# Nanobody substitutions against a HicB family antitoxin

The target was a type II toxin-antitoxin system HicB family antitoxin from Enterobacteriaceae.

Target sequence: MKHLKYKGYLGTVEPDFENNILHGNLAFIRDLVTFEAETLADLEREFKTSVDLYLQSCVEDGKEPDAPFKGVFNVRLDPELGTGKRSH

Starting nanobody, numbered sequentially along its chain: QVQLVESGGGVVQPGRSLRLSCAASGFTFGIYGMGWYRQAPGKQRELVASIYRTGRTKNYADSVKGRFTISRDNSKNTMYLQMNSLKPEDTAVYYCAKASAGISETDFDYWGQGTQVTVSS

Co-folded model of the target and the binder:
Amino acid sequence: MKHLKYKGYLGTVEPDFENNILHGNLAFIRDLVTFEAETLADLEREFKTSVDLYLQSCVEDGKEPDAPFKGVFNVRLDPELGTGKRSH
Amino acid sequence: QVQLVESGGGVVQPGRSLRLSCAASGFTFGIYGMGWYRQAPGKQRELVASIYRTGRTKNYADSVKGRFTISRDNSKNTMYLQMNSLKPEDTAVYYCAKASAGISETDFDYWGQGTQVTVSS
């Protein structure tokens, strides 16, 4: 399924045909951060707003933001810095 | 500091109603999905109901469908659980928390002390 993408976050897209609305949430993170709108264009805007609000709220709340695919990041380290830990 | 304060519990007879409230502070309440959870003695905590940030999308455990109604008022940073037709099996401590989009319902960082609901004659 294709996802909305913004600032490293993914957003799901689900239609509700009975209520003529689109909704979604930030994918692959623990926190349930949702958004909804009546058109795809508005949904993308609400998704981006939800990401910005989530990041801002994490700063204000002193919380480390959840990242999608937590624990699955490849980080290329300088070999001299690799005397500690490597993320490969 | 995140605080979630549950209230509205009590001792009631079967078939009666209670309304629980959850007052949230110390975090941005209106961006998160929220949930009501319950735990009976010696049992795992289980999801009772969840609600999306706007209040339009709601989910319920099969055991409470048609009897319980979750709602929220983002202007007051408050979530509610209307519990109708209460049964002895609903006896538990009820907690509110941010709802999880992930794998486990019990992975939340913050829980309140809960509010006791006891249904007995």

All structures and binding effects here are model predictions, and experiments might show something different.

## Trial 1: R56Y

Binder Arg56, in CDR2, lay against target Ile21 and formed a salt bridge with Glu36. With tyrosine there, the design ranked about the same, so the starting nanobody remained the baseline. Tyr56 hydrogen-bonded to target Asp16 and Asn19 and touched Asn19, Ile21 and Glu36, which may have offset the lost charge pair.

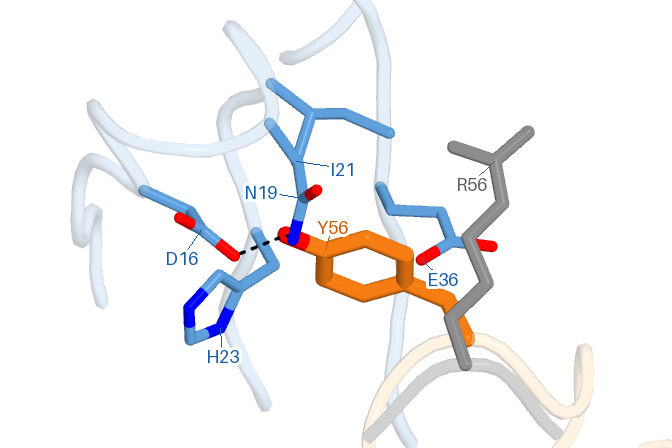
R56Y near target Asp16, Asn19, Ile21 and Glu36, with the old side chain gray, the new one orange and target residues blue. Dashes in these pictures mark polar contacts in a single prediction; the discussion ignores those that don't recur across predictions.

## Trial 2: I31V and A99L

Binder Ile31, in CDR1, touched the target's helical Leu53 and Tyr54. In CDR3, Ala99 contacted target Leu32 and shared a backbone hydrogen bond with it. The pair of substitutions ranked better and became the baseline.

The pose shifted: Val31 added target Val33 to its contacts, while Leu99 rested on Leu32 without the hydrogen bond. A better hydrophobic fit was plausible, but this trial alone could not credit either substitution.

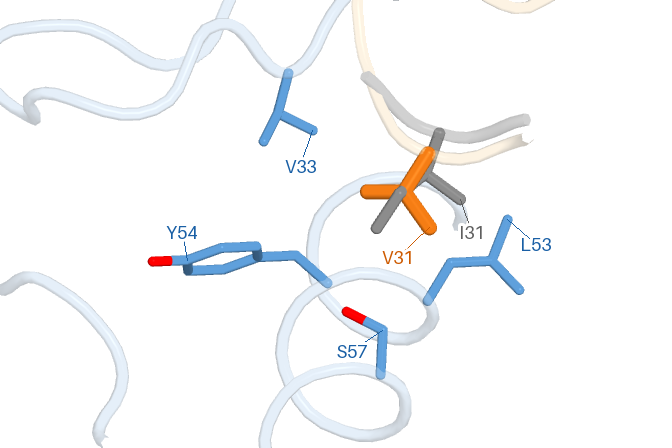
I31V beside target Val33, Leu53, Tyr54 and Ser57.

## Trial 3: V31I

Binder Val31, which touched target Val33, Leu53 and Tyr54, was returned to isoleucine. Predicted binding hardly changed, and the baseline kept valine. Ile31 retained both helix contacts but lost Val33. Since either residue served, A99L probably accounted for the preceding gain.

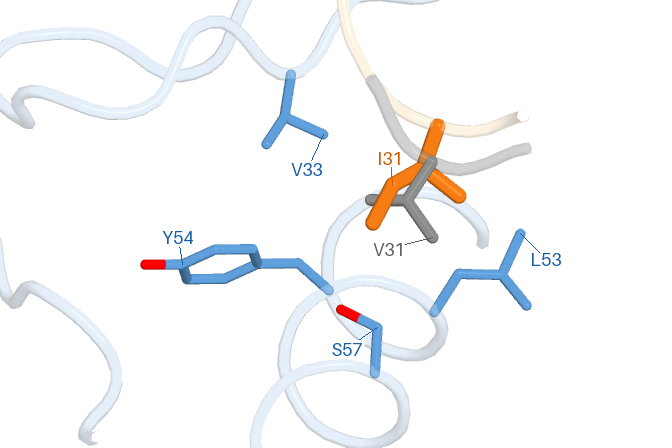
V31I with target Val33, Leu53, Tyr54 and Ser57.

## Trial 4: R53N and L99F

Binder Arg53, in CDR2, contacted and hydrogen-bonded to target Thr34 and formed a salt bridge with Glu46. Binder Leu99 touched target Leu32. The double substitution ranked far worse and was dropped. The nanobody could not be placed reliably; a lost charge pair, crowding by phenylalanine, or both could have been responsible.

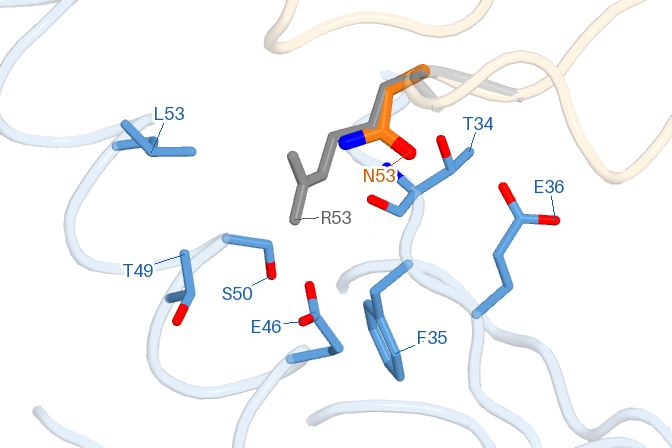
R53N laid onto the baseline pose, near target Thr34, Glu46 and Ser50.

## Trial 5: T54S

In CDR2, Thr54 touched and hydrogen-bonded to target Glu36. Serine left the ranking essentially unchanged and was not adopted. Ser54 preserved both interactions and added a hydrogen bond from its backbone to Glu36. The shared hydroxyl apparently sufficed without threonine's methyl group.

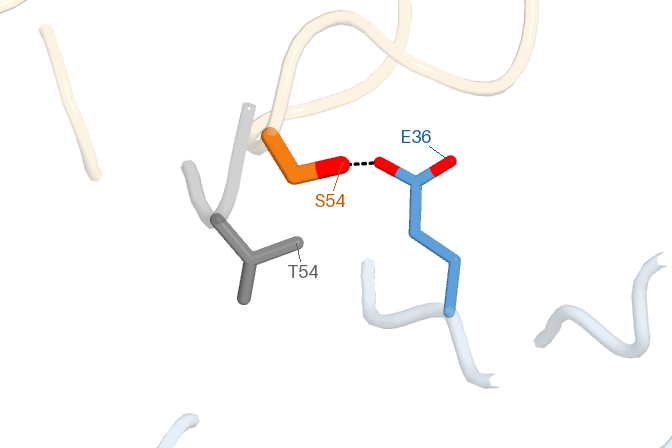
T54S next to target Glu36.

## Trial 6: F27S

Binder Phe27, in CDR1, only grazed target Asp61. Serine was predicted to diminish binding sharply, so phenylalanine stayed. No dependable pose emerged, and such a slight contact did not explain the loss. An aromatic residue here often supports the CDR1 fold, so the loop may have lost its shape.

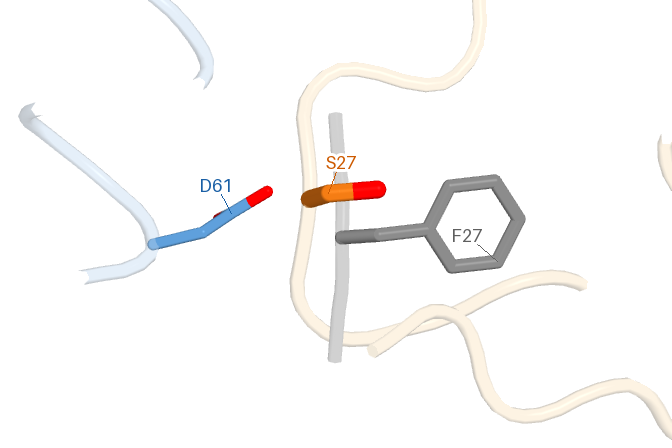
F27S near target Asp61.

## Trial 7: I103D

In CDR3, Ile103 lay against target Phe28, Ile29 and Arg30. The aspartate variant ranked about level with the baseline, which was retained. Asp103 made no persistent target contact, while binder Ala101 regained contact with target Leu32. The isoleucine's packing therefore seemed dispensable.

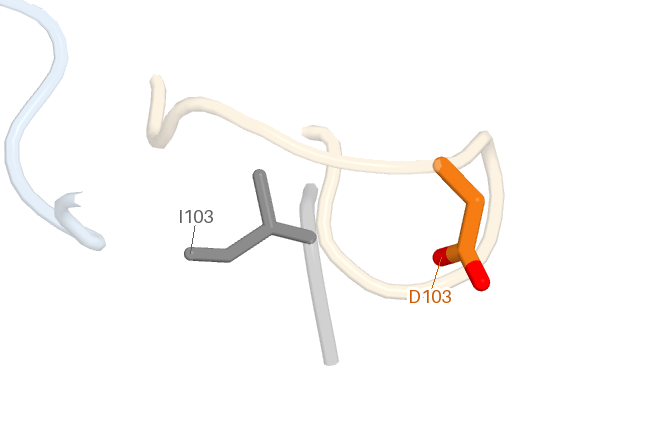
I103D with the old binder laid onto the new pose and no target residue close enough to draw.

## Trial 8: R53W

Binder Arg53, which linked target Thr34 on a strand to Glu46 on a helix, became tryptophan. The modelled interface deteriorated severely, and arginine was kept. The variant had no trustworthy pose. A broad, rigid indole could not supply the salt bridge and may have fitted poorly where a flexible chain had lain.

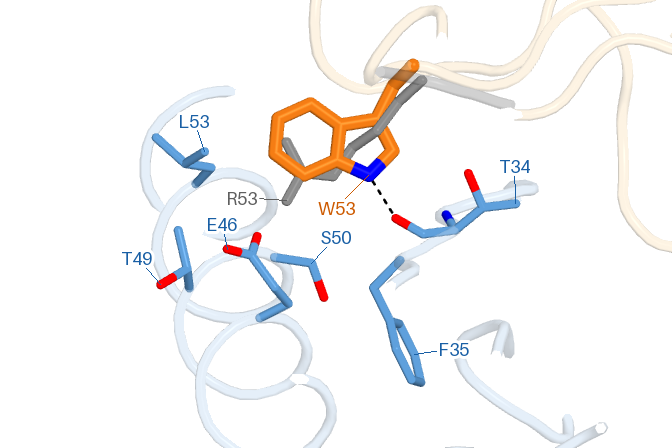
R53W among target Thr34, Phe35, Glu46 and Ser50.

## Trial 9: R53Y

Tyrosine next replaced binder Arg53, the partner of target Thr34 and Glu46. This design ranked far worse and was discarded. Its placement was again uncertain, suggesting that an aromatic ring, even with a hydroxyl, could not reproduce arginine's shape and charge.

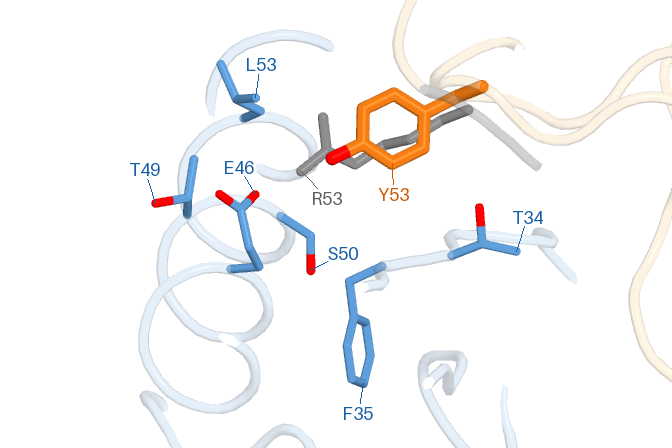
R53Y among target Thr34, Phe35, Glu46 and Ser50.

## Trial 10: G33W

Binder Gly33, in CDR1, shared a backbone hydrogen bond with target Leu32. Predicted binding fell steeply with tryptophan, and the baseline stood. No convincing bound arrangement was found. The closely approaching backbones probably left too little room for so large a side chain.

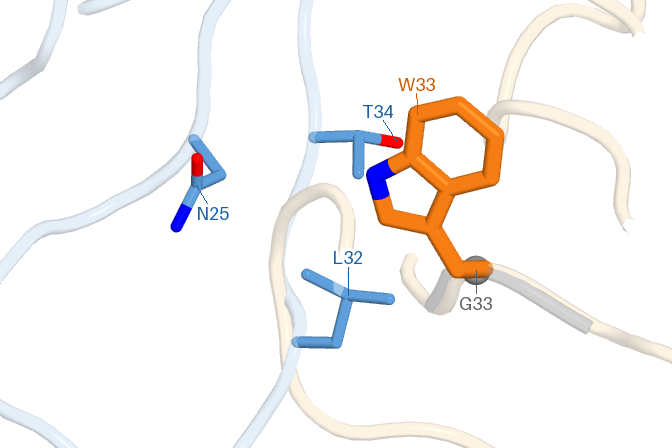
G33W laid onto the baseline pose, beside target Asn25, Leu32 and Thr34.

## Trial 11: R56S

In the baseline, binder Arg56 touched target Ile21, Glu36 and Glu38, its salt bridge now going to Glu38. Serine ranked worse and was not kept. The pose moved, and Ser56 merely brushed Glu36. Given that tyrosine had been tolerated in the starting design, reach and contact area probably mattered more here than charge.

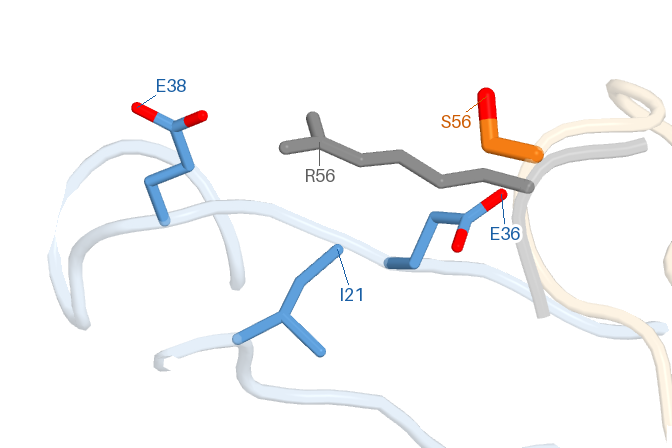
R56S with target Ile21, Glu36 and Glu38.

## Trial 12: Y32V

Binder Tyr32, in CDR1, rested against target Asp31, Val33 and Tyr54. With valine, the modelled interface deteriorated, so tyrosine remained. Val32 touched only target Leu32. The short, branched side chain apparently could not span from the target's loop to its helix as the ring had.

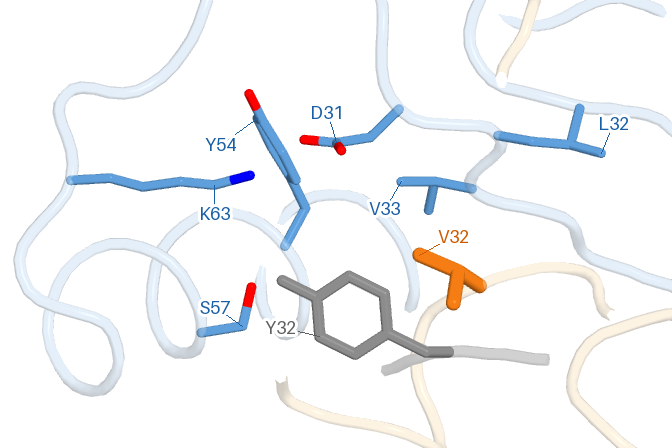
Y32V near target Asp31, Leu32, Val33 and Tyr54.

## Trial 13: Y52N

In CDR2, Tyr52 hydrogen-bonded to target His23 and lay across His23, Thr34 and Glu36. Asparagine was predicted to diminish binding greatly and was rejected. The complex could not be modelled with confidence, leaving no new contacts to explain the result. The polar amide may have been poorly accommodated here.

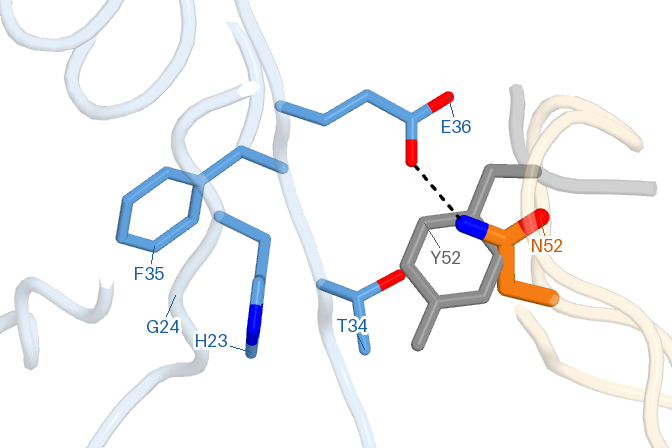
Y52N beside target His23, Thr34 and Glu36.

## Trial 14: R53L

Leucine replaced binder Arg53, which bonded to target Thr34 and Glu46. The design ranked worse, leaving the baseline in place. Leu53 still touched Thr34 and bonded to it through its own backbone, but the side-chain hydrogen bond and salt bridge were gone. The penalty was milder than with the aromatics, suggesting that leucine fitted the space but lacked the polar chemistry.

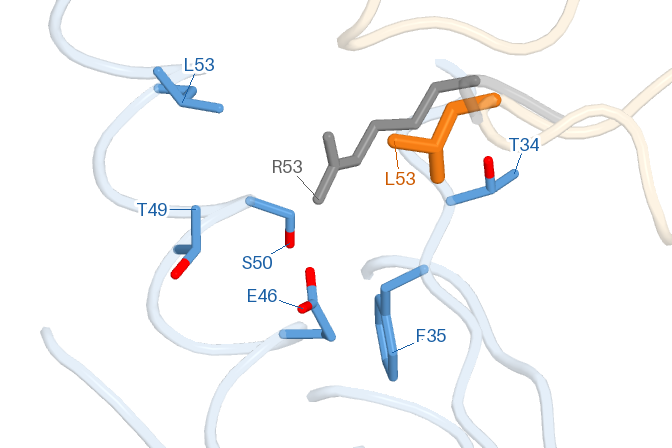
R53L among target Thr34, Phe35, Glu46 and Ser50.

## Trial 15: Y52G

Binder Tyr52, in contact with target His23, Thr34 and Glu36, became glycine. The modelled interface improved, and Y52G joined the baseline.

Gly52 scarcely reached Thr34, but the pose shifted and binder Arg53 gained contact with target Ser50. Removing the side chain may have given CDR2 room or flexibility to settle, which neither tyrosine nor asparagine allowed. A residue's own contacts were thus an incomplete guide to its value.

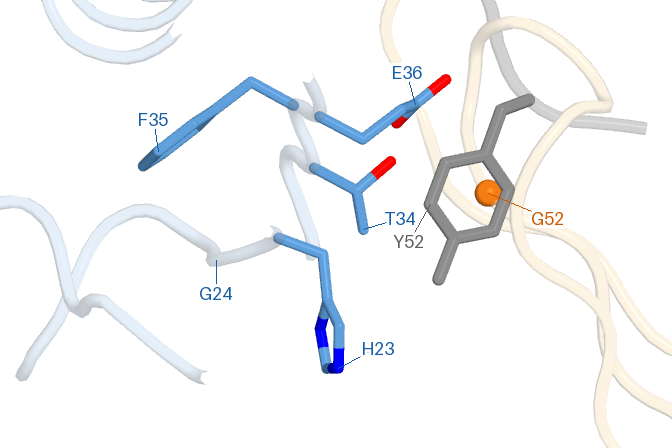
Y52G beside target His23, Thr34 and Glu36.

## Trial 16: A101P

Binder Ala101, in CDR3, shared a backbone hydrogen bond with target Arg30. Proline was predicted to boost binding and was carried forward.

Pro101 gave up that bond and nestled against target Asp31 and Leu32. In the shifted pose, binder Leu99 gained a backbone hydrogen bond with Leu32, while target Ser57 gained a contact from binder Val31 and a hydrogen bond from binder Tyr32. Proline restricts backbone rotation and may have held CDR3 in a shape suited to this target loop.

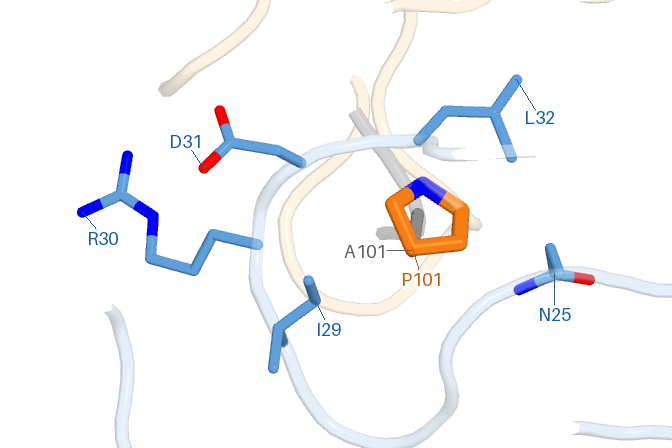
A101P near target Arg30, Asp31 and Leu32.

## Trial 17: T28P and F108Y

In CDR1, Thr28 touched target Ser57 and hydrogen-bonded to Asp61 through both backbone and side chain. Binder Phe108, in CDR3, had no consistent target contact. Together the substitutions ranked far worse, and neither was kept.

No reliable pose remained. Proline lacks both a backbone NH and a hydroxyl, making lost bonds to Asp61 a plausible cause, although its effect was not separated from that of F108Y.

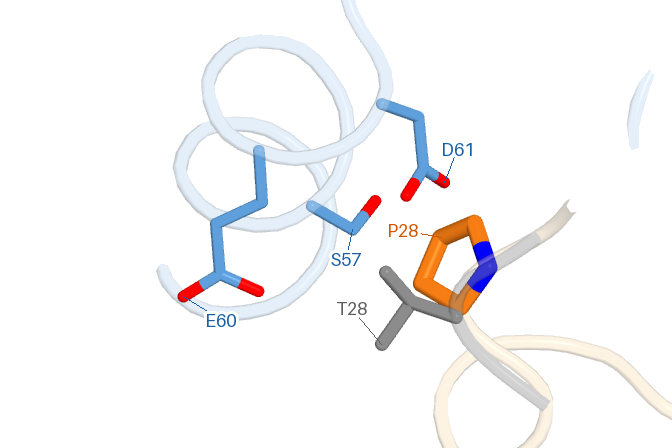
T28P laid onto the baseline pose, near target Ser57, Glu60 and Asp61.

## Trial 18: T57I

Binder Thr57, in CDR2, made only glancing contact with target His23 and Glu36. Isoleucine ranked better and entered the baseline. Ile57 pressed against target Ile21, His23 and Glu36, and the binder's framework Trp111 gained contact with target Arg86. The larger nonpolar side chain probably covered the target's strand surface more fully.

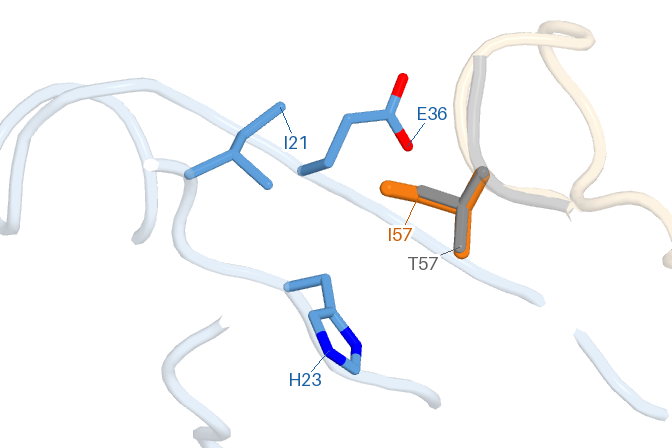
T57I with the old binder laid onto the new pose, beside target Ile21, His23 and Glu36.

## The final design and what the predictions favored

The best design combined I31V, Y52G, T57I, A99L and A101P. It ranked far better than the start and had a confidently predicted interface.

Final sequence: QVQLVESGGGVVQPGRSLRLSCAASGFTFGVYGMGWYRQAPGKQRELVASIGRTGRIKNYADSVKGRFTISRDNSKNTMYLQMNSLKPEDTAVYYCAKLSPGISETDFDYWGQGTQVTVSS

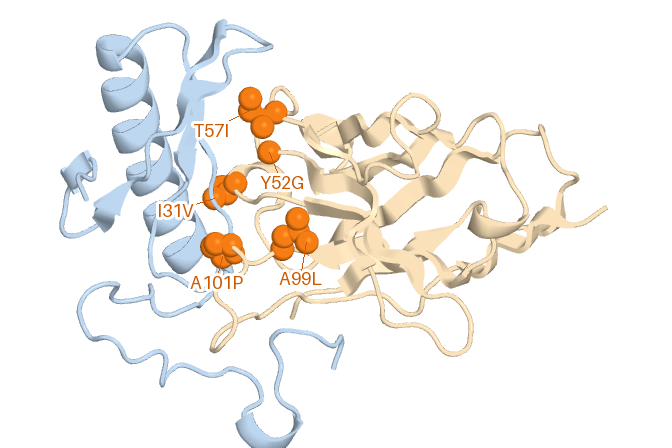
The final complex, with the target pale blue, the binder pale orange and side chains that differ from the start as orange spheres.

In CDR1, the predictions favored valine or isoleucine at position 31 against the target helix, a large ring at 32, and glycine over bulk at 33 beside target Leu32. Binder Thr28 supplied hydrogen bonds to target Asp61, and Phe27 was worth keeping despite its minimal contact.

In CDR2, they favored Arg53 for its bonds to target Thr34 and Glu46, glycine at 52, and a small hydroxyl side chain at 54 facing target Glu36. A long side chain at 56 and a hydrophobic one at 57 covered the strands around target Ile21.

In CDR3, they favored nonpolar Leu99 and Pro101 around target Leu32. Binder Lys98 paired with target Asp31, though its contribution was untested.

The predictions argued against replacing binder Arg53, especially with aromatics, putting tryptophan at 33 or asparagine at 52, shortening residues 27, 32 or 56, and combining T28P with F108Y.